# Shaping an antibody Fv against a strand surface of HypA

A protein surface rich in lysines and glutamates is comfortable in water, and a binder that covers it must compensate for the water it displaces while accommodating charges of both signs. This site, formed mostly by β-strands of the bacterial hydrogenase maturation nickel metallochaperone HypA, posed that problem.

Target sequence: MHEYSIAIGIIDTLKDVLKEEFLCLNKIELTVGSLSGVYFEALHSALELILESEGLDNVTINISEEKGLFICSECQKATEIEPPLFICKECGSSRGKISGGKKIIIKAVEVNDGKI

Starting Fv: VH: DVQLQESGPSLVKPSQTLSLTCSVTGDSVTSNFWSWIRKFPGNRLEYMGYVSSSGSTYYNPSLKSRISITRDTSKNQYYLDLNSVTTEDTATYYCANDVPQYWGQGTLVTVSA VL: DIVLTQSPATLSVTPGNSVSLSCRASQSVDEELHWYQQKSHESPRLLIKFADELASGIPSRFSGSGSGTDFTLSINSVETEDFGMYFCQQSDDPPHTFGGGTKLEIK

The two are predicted to dock like this:
């Protein structure tokens, strides 16, 4: 499953960054781009499964969406991209640039450092 | 031409909610991404969040539990609500389209007892 | 968050000379880097979008260059109306962070 592989990558990144504090992980905040091709519910479920297999079944996972913008060169408006159409929703032009919405980003993590 | 105008109180007490209105002319609130940006004393700019052309929102994680951005399509306005303010929220608040090409005039909001 | 570091913090220049302002990103933002001017008691004004595209109505003495992490705003033959604050902003990675600004002032 595509989202499962992404979730593994996220958890491996957290292990590398947090090292021994990974076992104290309490909260993950992610931003997922609307153009990333990732289904949010599938990613959430995959993360839960992997964390549970690591013995961490009480981690809060918050996922927020970043919308991809089409910055139109013809009318200069920024409108939401609705795949598979990469056009300006105001004038229909395909001339423009895409801003944001392409990535999956670990925005914040929280660890329980007061566990004693 | 697109014009944006902030309105709201210039003084808010700590723990209260800061509520601002942006009135948009020359464009529809449903035809662009509309953002709130603030400038602290000392010239530091912070992007607070947006409401998209479809009505979806994005909030800066540093503000996520306190911020709400909404819109009223019939009035062609969008709004900022920032809850539980402190003196650290004293800033000039701007509405803007995104990537900001047009900015409002800005409104200074002071949070003081 | 992507940190944008602008340098110098203050740049003193005699009108007629040319200057360059630097913005460095903590990670690649590709070409999603924008430049704004803000004069005292005014709102920010977009100068350059997407690293090198001059915004509508902006004088051609302004230009932008760079990609990835290193970006430059150039002003050829500075005029007295150009003094003020200059900010960079990235739109690649939310939140859309701003640089700390460079103050351009008369020498």
């Amino acid at each position: 499953m595509h989202e499962y592989s992404i979730a593994i990558g996220i958890i491996d990144t957290l292990k590398d960054v947090l090292k021994e504090e990974f076992l104290c992980l309490n909260k993950i905040e992610l931003t997922v781009g609307s153009l990333s091709g990732v289904y949010f519910e599938a990613l959430h479920s995959a993360l839960e499964l992997i964390l549970e297999s690591e013995g961490l079944d009480n981690v809060t996972i918050n996922i927020s969406e970043e919308k991809g913008l089409f910055i139109c060169s013809e009318c200069q408006k920024a409108t939401e991209i609705e795949p598979p159409l990469f056009i300006c929703k105001e004038c229909g032009s395909s001339r423009g640039k895409i801003s944001g919405g392409k990535k999956i980003i670990i925005k914040a993590v929280e660890v329980n450092d007061g566990k004693i | 031409d697109v014009q944006l105008q902030e309105s709201g109180p210039s003084l808010v007490k700590p723990s209260q909610t800061l509520s601002l209105t942006c009135s948009v002319t020359g464009d529809s609130v449903t035809s662009n991404f509309w953002s709130w940006i603030r400038k602290f004393p000392g010239n530091r700019l912070e992007y607070m969040g947006y409401v998209s052309s479809s009505g979806s929102t994005y909030y800066n994680p540093s503000l996520k539990s306190r911020i709400s951005i909404t819109r009223d399509t019939s009035k062609n306005q969008y709004y900022l609500d920032l809850n539980s303010v402190t003196t650290e929220d004293t800033a000039t608040y701007y509405c803007a389209n995104d990537v900001p090409q047009y900015w409002g005039q800005g409104t200074l909001v002071t949070v003081s007892a | 968050d992507i940190v944008l570091t602008q340098s110098p913090a203050t740049l003193s220049v005699t009108p007629g000379n040319s200057v360059s302002l630097s913005c460095r990103a903590s990670q690649s933002v590709d070409e999603e880097l924008h430049w704004y001017q803000q004069k005292s008691h005014e709102s920010p004004r977009l100068l350059i979008k997407f690293a090198d595209e001059l915004a509508s109505g902006i004088p051609s003495r302004f230009s932008g260059s760079g990609s990835g992490t290193d970006f430059t705003l150039s002003i050829n033959s500075v005029e007295t109306e150009d003094f003020g604050m200059y900010f960079c902003q990235q739109s690649d990675d939310p939140p859309h962070t701003f640089g700390g600004g460079t103050k351009l002032e008369i020498k």

Residues were numbered sequentially along each chain, without an antibody numbering scheme, and binder residues are marked VH or VL. Nothing was measured in a laboratory: all structures were predicted, and each effect was judged from the modelled interface. Each round mutated the working design, the best one up to that point.

## The VL loops and VH CDR-H1

Round 1 changed VL aspartate 92 to tyrosine in CDR-L3, and computed binding went down. An aromatic ring replaced a negative charge, but neither the starting Fv nor the variant could be placed reliably on HypA, so no contact explained the decline.

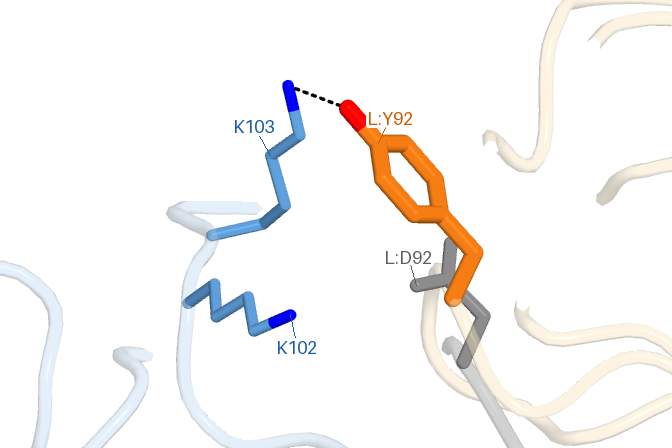
VL aspartate 92 to tyrosine, with the old side chain in gray, the new one in orange, and HypA Lys102 and Lys103 in blue. Here and below, any dashes link polar atoms that lie close in one sampled model; some don't hold up in repeat predictions, and the text doesn't count them.

In round 2, VL phenylalanine 50 to asparagine lowered computed binding. This CDR-L2 position traded a ring for a small amide, and the binding mode remained undefined.

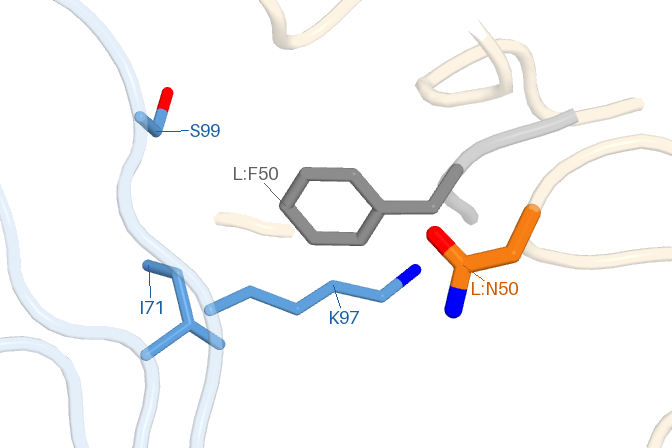
VL phenylalanine 50 to asparagine, with HypA Ile71, Lys97 and Ser99.

Round 3 combined VH aspartate 27 to glycine, VL serine 28 to glycine and VL glutamate 31 to glutamine, and computed binding fell. The mutations removed negative charge from CDR-H1 and CDR-L1 and may have loosened both loops, but without a dependable complex the cause stayed open.

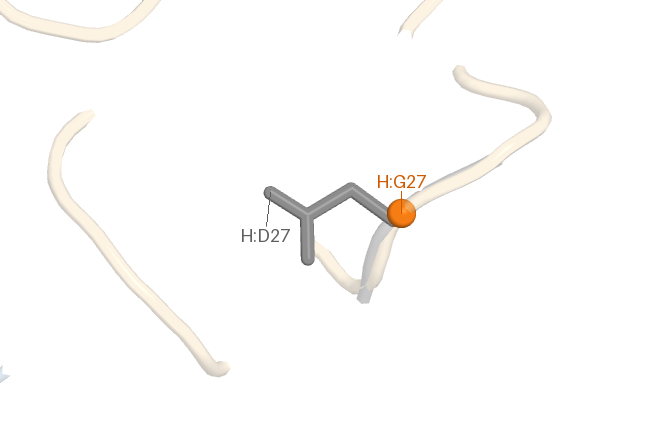
VH aspartate 27 to glycine, with the old binder laid onto the new pose and no HypA residue near enough to draw.

Round 4 changed VH phenylalanine 33 to tyrosine, which took computed binding down. Adding a hydroxyl to this CDR-H1 ring left the placement of the Fv uncertain. The starting sequence was still the working design.

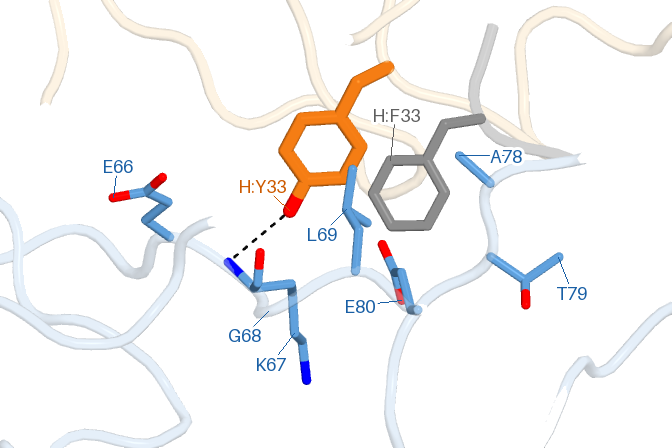
VH phenylalanine 33 to tyrosine, with HypA residues including Leu69, Ala78 and Glu80.

## CDR-H1, CDR-H3 and CDR-L3

Round 5 brought together VH phenylalanine 33 to valine, VH aspartate 98 to phenylalanine and VL proline 94 to tyrosine. Computed binding went up, and the Fv now adopted a well-defined position. VH Val33 lay against HypA Leu69 and Ala78, and its backbone hydrogen-bonded to that of Ala78. In CDR-H3, VH Phe98 covered HypA Leu69, Ile71, Ala78 and Ser99, while VL Tyr94 in CDR-L3 rested on HypA Glu66.

A phenyl ring plausibly suited this largely nonpolar patch better than a carboxylate, and β-branched valine favors the extended backbone used in strand pairing. No mutation was tested alone, so none could take the credit. All three entered the working design.

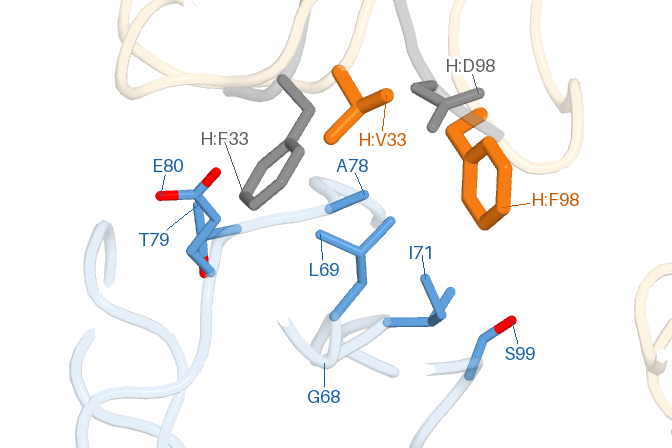
VH phenylalanine 33 to valine and aspartate 98 to phenylalanine, with HypA residues including Leu69, Ile71, Ala78 and Ser99.

Round 6 changed VH serine 31 to phenylalanine, VH asparagine 32 to isoleucine and VH valine 99 to glutamate. Computed binding dropped sharply, and the complex was no longer predicted with confidence. Beforehand, VH Ser31 had hydrogen-bonded to HypA Glu90, and VH Asn32 had lain against HypA Lys77 while bonding to the Ala78 backbone. Nonpolar side chains could not supply those bonds. VH Val99 had no consistent target contact, although a charge beside VH Phe98 may also have been costly. The set was discarded.

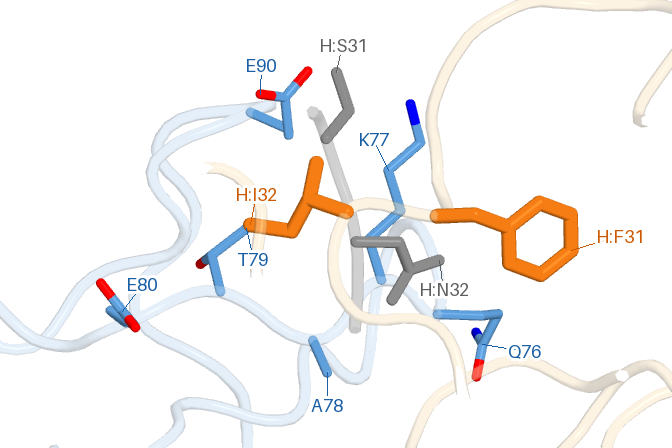
VH serine 31 to phenylalanine and asparagine 32 to isoleucine, laid onto the earlier pose near HypA Lys77, Ala78 and Glu90.

## Polar contacts of CDR-L1, CDR-H2 and CDR-L3

In round 7, VL glutamate 32 to methionine left computed binding about level. The CDR-L1 glutamate had made a hydrogen bond to HypA Ser99 and a salt bridge to Lys102, whereas methionine simply leaned on Lys97 and Ser99. Elsewhere, VL Asp92 took over HypA Lys102, VH Val99 reached HypA Ile71, and VL Glu53 lost its salt bridge to HypA Lys97. Gains and losses apparently balanced, and glutamate stayed.

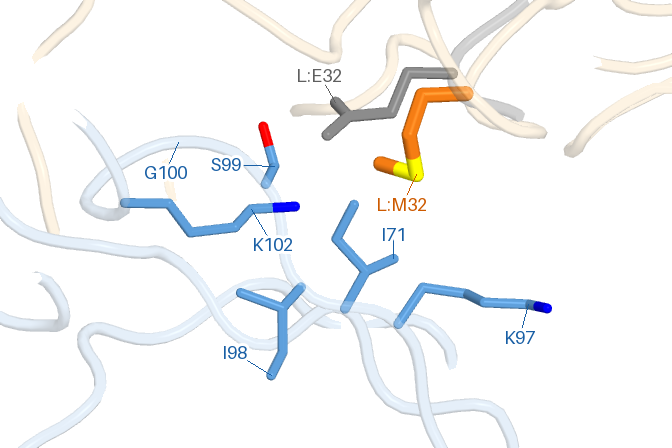
VL glutamate 32 to methionine, with HypA residues including Lys97, Ser99 and Lys102.

Round 8 changed VH serine 53 to aspartate, and computed binding rose. The CDR-H2 serine had only grazed HypA Thr79 and Glu80. Aspartate settled against both, hydrogen-bonded to the Glu80 backbone and formed a salt bridge with HypA Lys89. VH Ser56 also gained a hydrogen bond to HypA Glu80. These additions seemed to outweigh repulsion between the new carboxylate and that glutamate, and the mutation was carried forward.

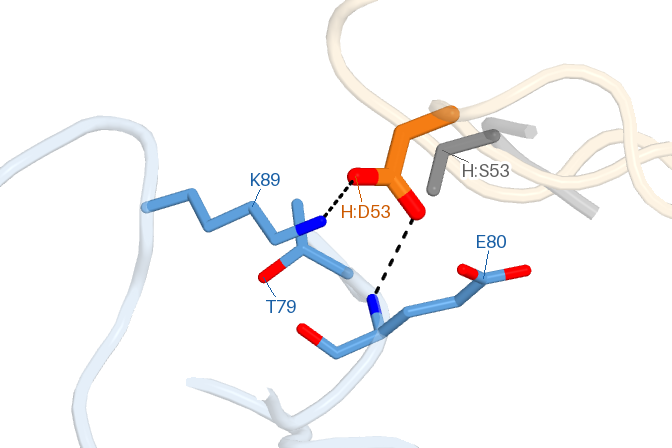
VH serine 53 to aspartate, with HypA Thr79, Glu80 and Lys89.

VL glutamate 31 to lysine, in round 9, made little difference to computed binding. Glutamate had brushed HypA Lys97, and lysine found no lasting partner. Tolerance of a charge reversal suggested that this CDR-L1 position was peripheral. The working design was unchanged.

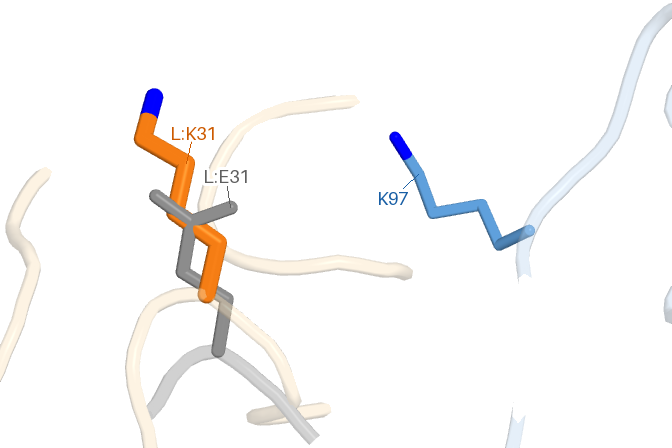
VL glutamate 31 to lysine, with HypA Lys97.

Round 10 changed VL aspartate 93 to serine, and computed binding held steady. Marginal contact between this CDR-L3 residue and HypA Lys103 and Ile105 gave way to a hydrogen bond with Lys103. Such a bond may offer little over those a lysine makes with water. Aspartate was retained.

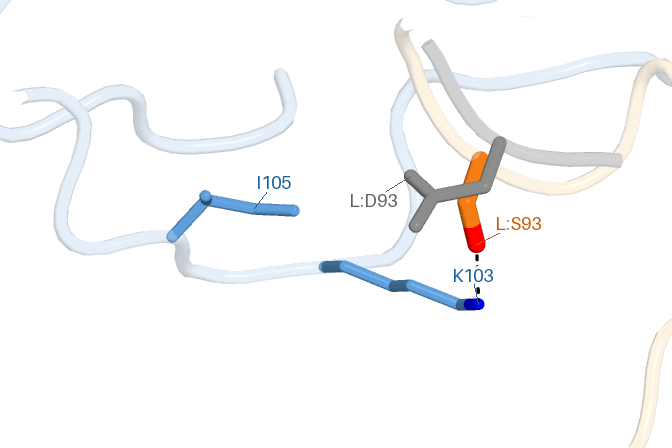
VL aspartate 93 to serine, with HypA Lys103 and Ile105.

With VH serine 56 to alanine in round 11, computed binding hardly moved. Removing the CDR-H2 hydroxyl reduced a hydrogen bond with HypA Glu80 to a glancing contact. That bond appeared dispensable, perhaps because neighboring VH residues also engaged the glutamate. The serine remained.

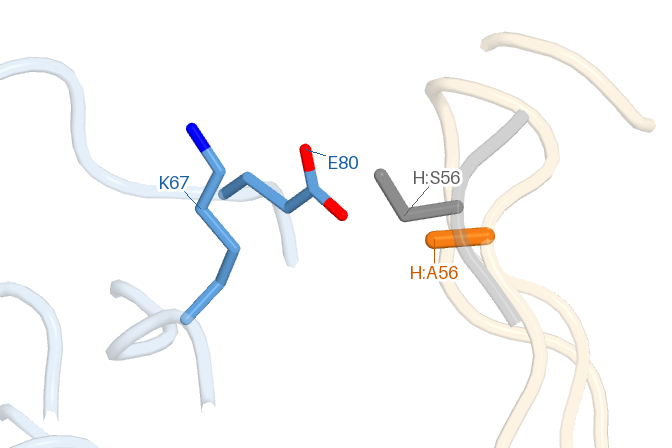
VH serine 56 to alanine, with HypA Lys67 and Glu80.

## The VL framework

Round 12 changed VL lysine 49 to tryptophan, with essentially no effect on computed binding. Lysine had hydrogen-bonded to HypA Gln76; the indole instead lay against HypA Ile71, while VH Gln101 gained a bond to the HypA Gln76 backbone. The exchange of polar for nonpolar contact looked roughly even and was not adopted.

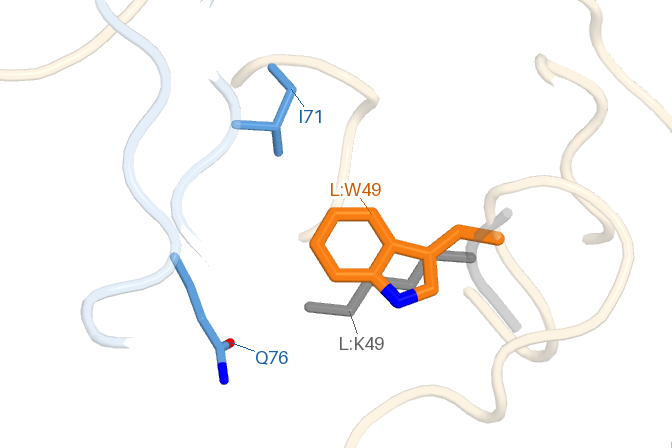
VL lysine 49 to tryptophan, with HypA Ile71 and Gln76.

## The second and third loops of both chains

Round 13 combined VH serine 52 to asparagine, VH aspartate 53 to glutamate and VL tyrosine 94 to proline. Computed binding stayed about the same. VH Asn52 preserved the hydrogen bond to HypA Glu80, VH Glu53 reproduced the aspartate's contacts, including the bridge to HypA Lys89, and VL Pro94 still met HypA Glu66.

Hydrogen bonds appeared from the VL Ser28 backbone to HypA Lys103 and from VL Glu32 to the HypA Gly100 backbone. Against these, VH Ser56 lost its bond to HypA Glu80, and VL Asp93 approached the like-charged HypA Glu66. The tyrosine seemed inessential here, though compensation by the other mutations was possible. None of the three was kept.

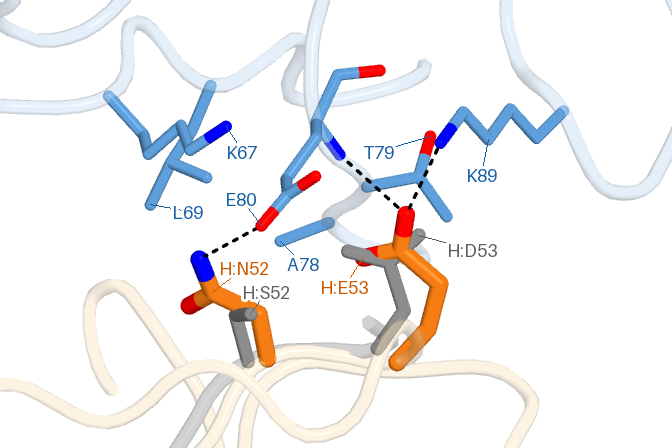
VH serine 52 to asparagine and aspartate 53 to glutamate, with HypA residues including Thr79, Glu80 and Lys89.

Round 14 changed VL phenylalanine 50 to asparagine, and computed binding went up. The ring had rested on HypA Ile71 and Lys97, while asparagine only skimmed Lys97. Around it, VL Glu32 gained a salt bridge to HypA Lys97, and VL Tyr94 hydrogen-bonded to HypA Ser99 and met Gly100. Salt bridges from VL Glu53 to HypA Lys97 and from VL Asp92 to HypA Lys103 disappeared, as did a VL Ser91 backbone bond to HypA Ser99.

The smaller residue may have let the VL loops settle differently, and it joined the working design. The same mutation had lowered computed binding in round 2, so its effect depended on the surrounding sequence.

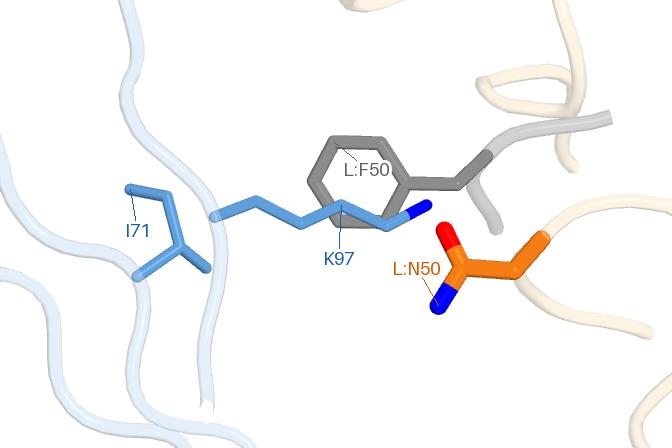
VL phenylalanine 50 to asparagine, with HypA Ile71 and Lys97.

In round 15, VH proline 100 to leucine raised computed binding. Neither residue touched HypA consistently, so contacts did not explain the gain. Releasing proline's backbone constraint may have helped CDR-H3 present VH Phe98. The leucine was kept.

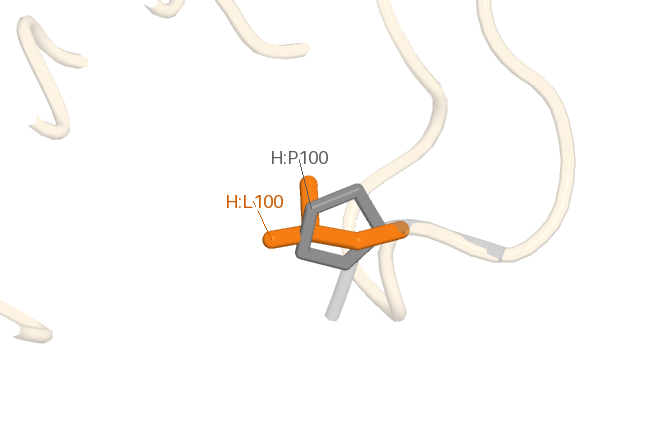
VH proline 100 to leucine, with no HypA residue near enough to draw.

## The whole interface

The best design carried VH Val33, Asp53, Phe98 and Leu100 together with VL Asn50 and Tyr94. Its computed binding was far above that of the starting Fv, and its interface was predicted with confidence.

Final Fv: VH: DVQLQESGPSLVKPSQTLSLTCSVTGDSVTSNVWSWIRKFPGNRLEYMGYVSDSGSTYYNPSLKSRISITRDTSKNQYYLDLNSVTTEDTATYYCANFVLQYWGQGTLVTVSA VL: DIVLTQSPATLSVTPGNSVSLSCRASQSVDEELHWYQQKSHESPRLLIKNADELASGIPSRFSGSGSGTDFTLSINSVETEDFGMYFCQQSDDYPHTFGGGTKLEIK

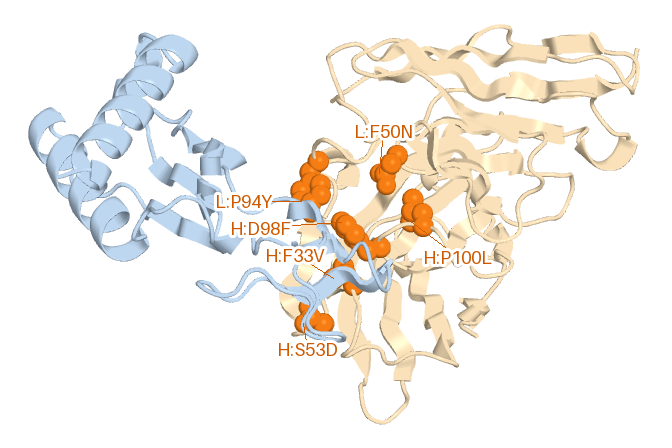
The final complex, with HypA in pale blue, the Fv in pale orange and side chains that differ from the start as orange spheres.

The predictions favored a nonpolar center over HypA Leu69, Ile71 and Ala78. It comprised an aromatic ring at VH 98, a compact β-branched residue at VH 33 pairing with the target backbone, and VH Tyr50 against HypA Leu69. Polar side chains surrounded it: VH Ser31 and Asn32 bonded to HypA Glu90 and the Ala78 backbone, CDR-H2 serines engaged HypA Glu80, and VH Asp27 paired with HypA Lys77. VH 53 called for an acid that reached HypA Lys89, with glutamate apparently serving as well as aspartate.

Once that center was present, the predictions preferred a small amide at VL 50, which hydrogen-bonded to HypA Lys97 in the final model, and leucine over proline at VH 100. Single substitutions at VL 31, 32, 49 and 93 and at VH 56 offered no computed advantage. The clearest thing to avoid was replacing the hydrogen-bonding residues at VH 31 and 32 with bulky nonpolar ones while adding an acid at VH 99.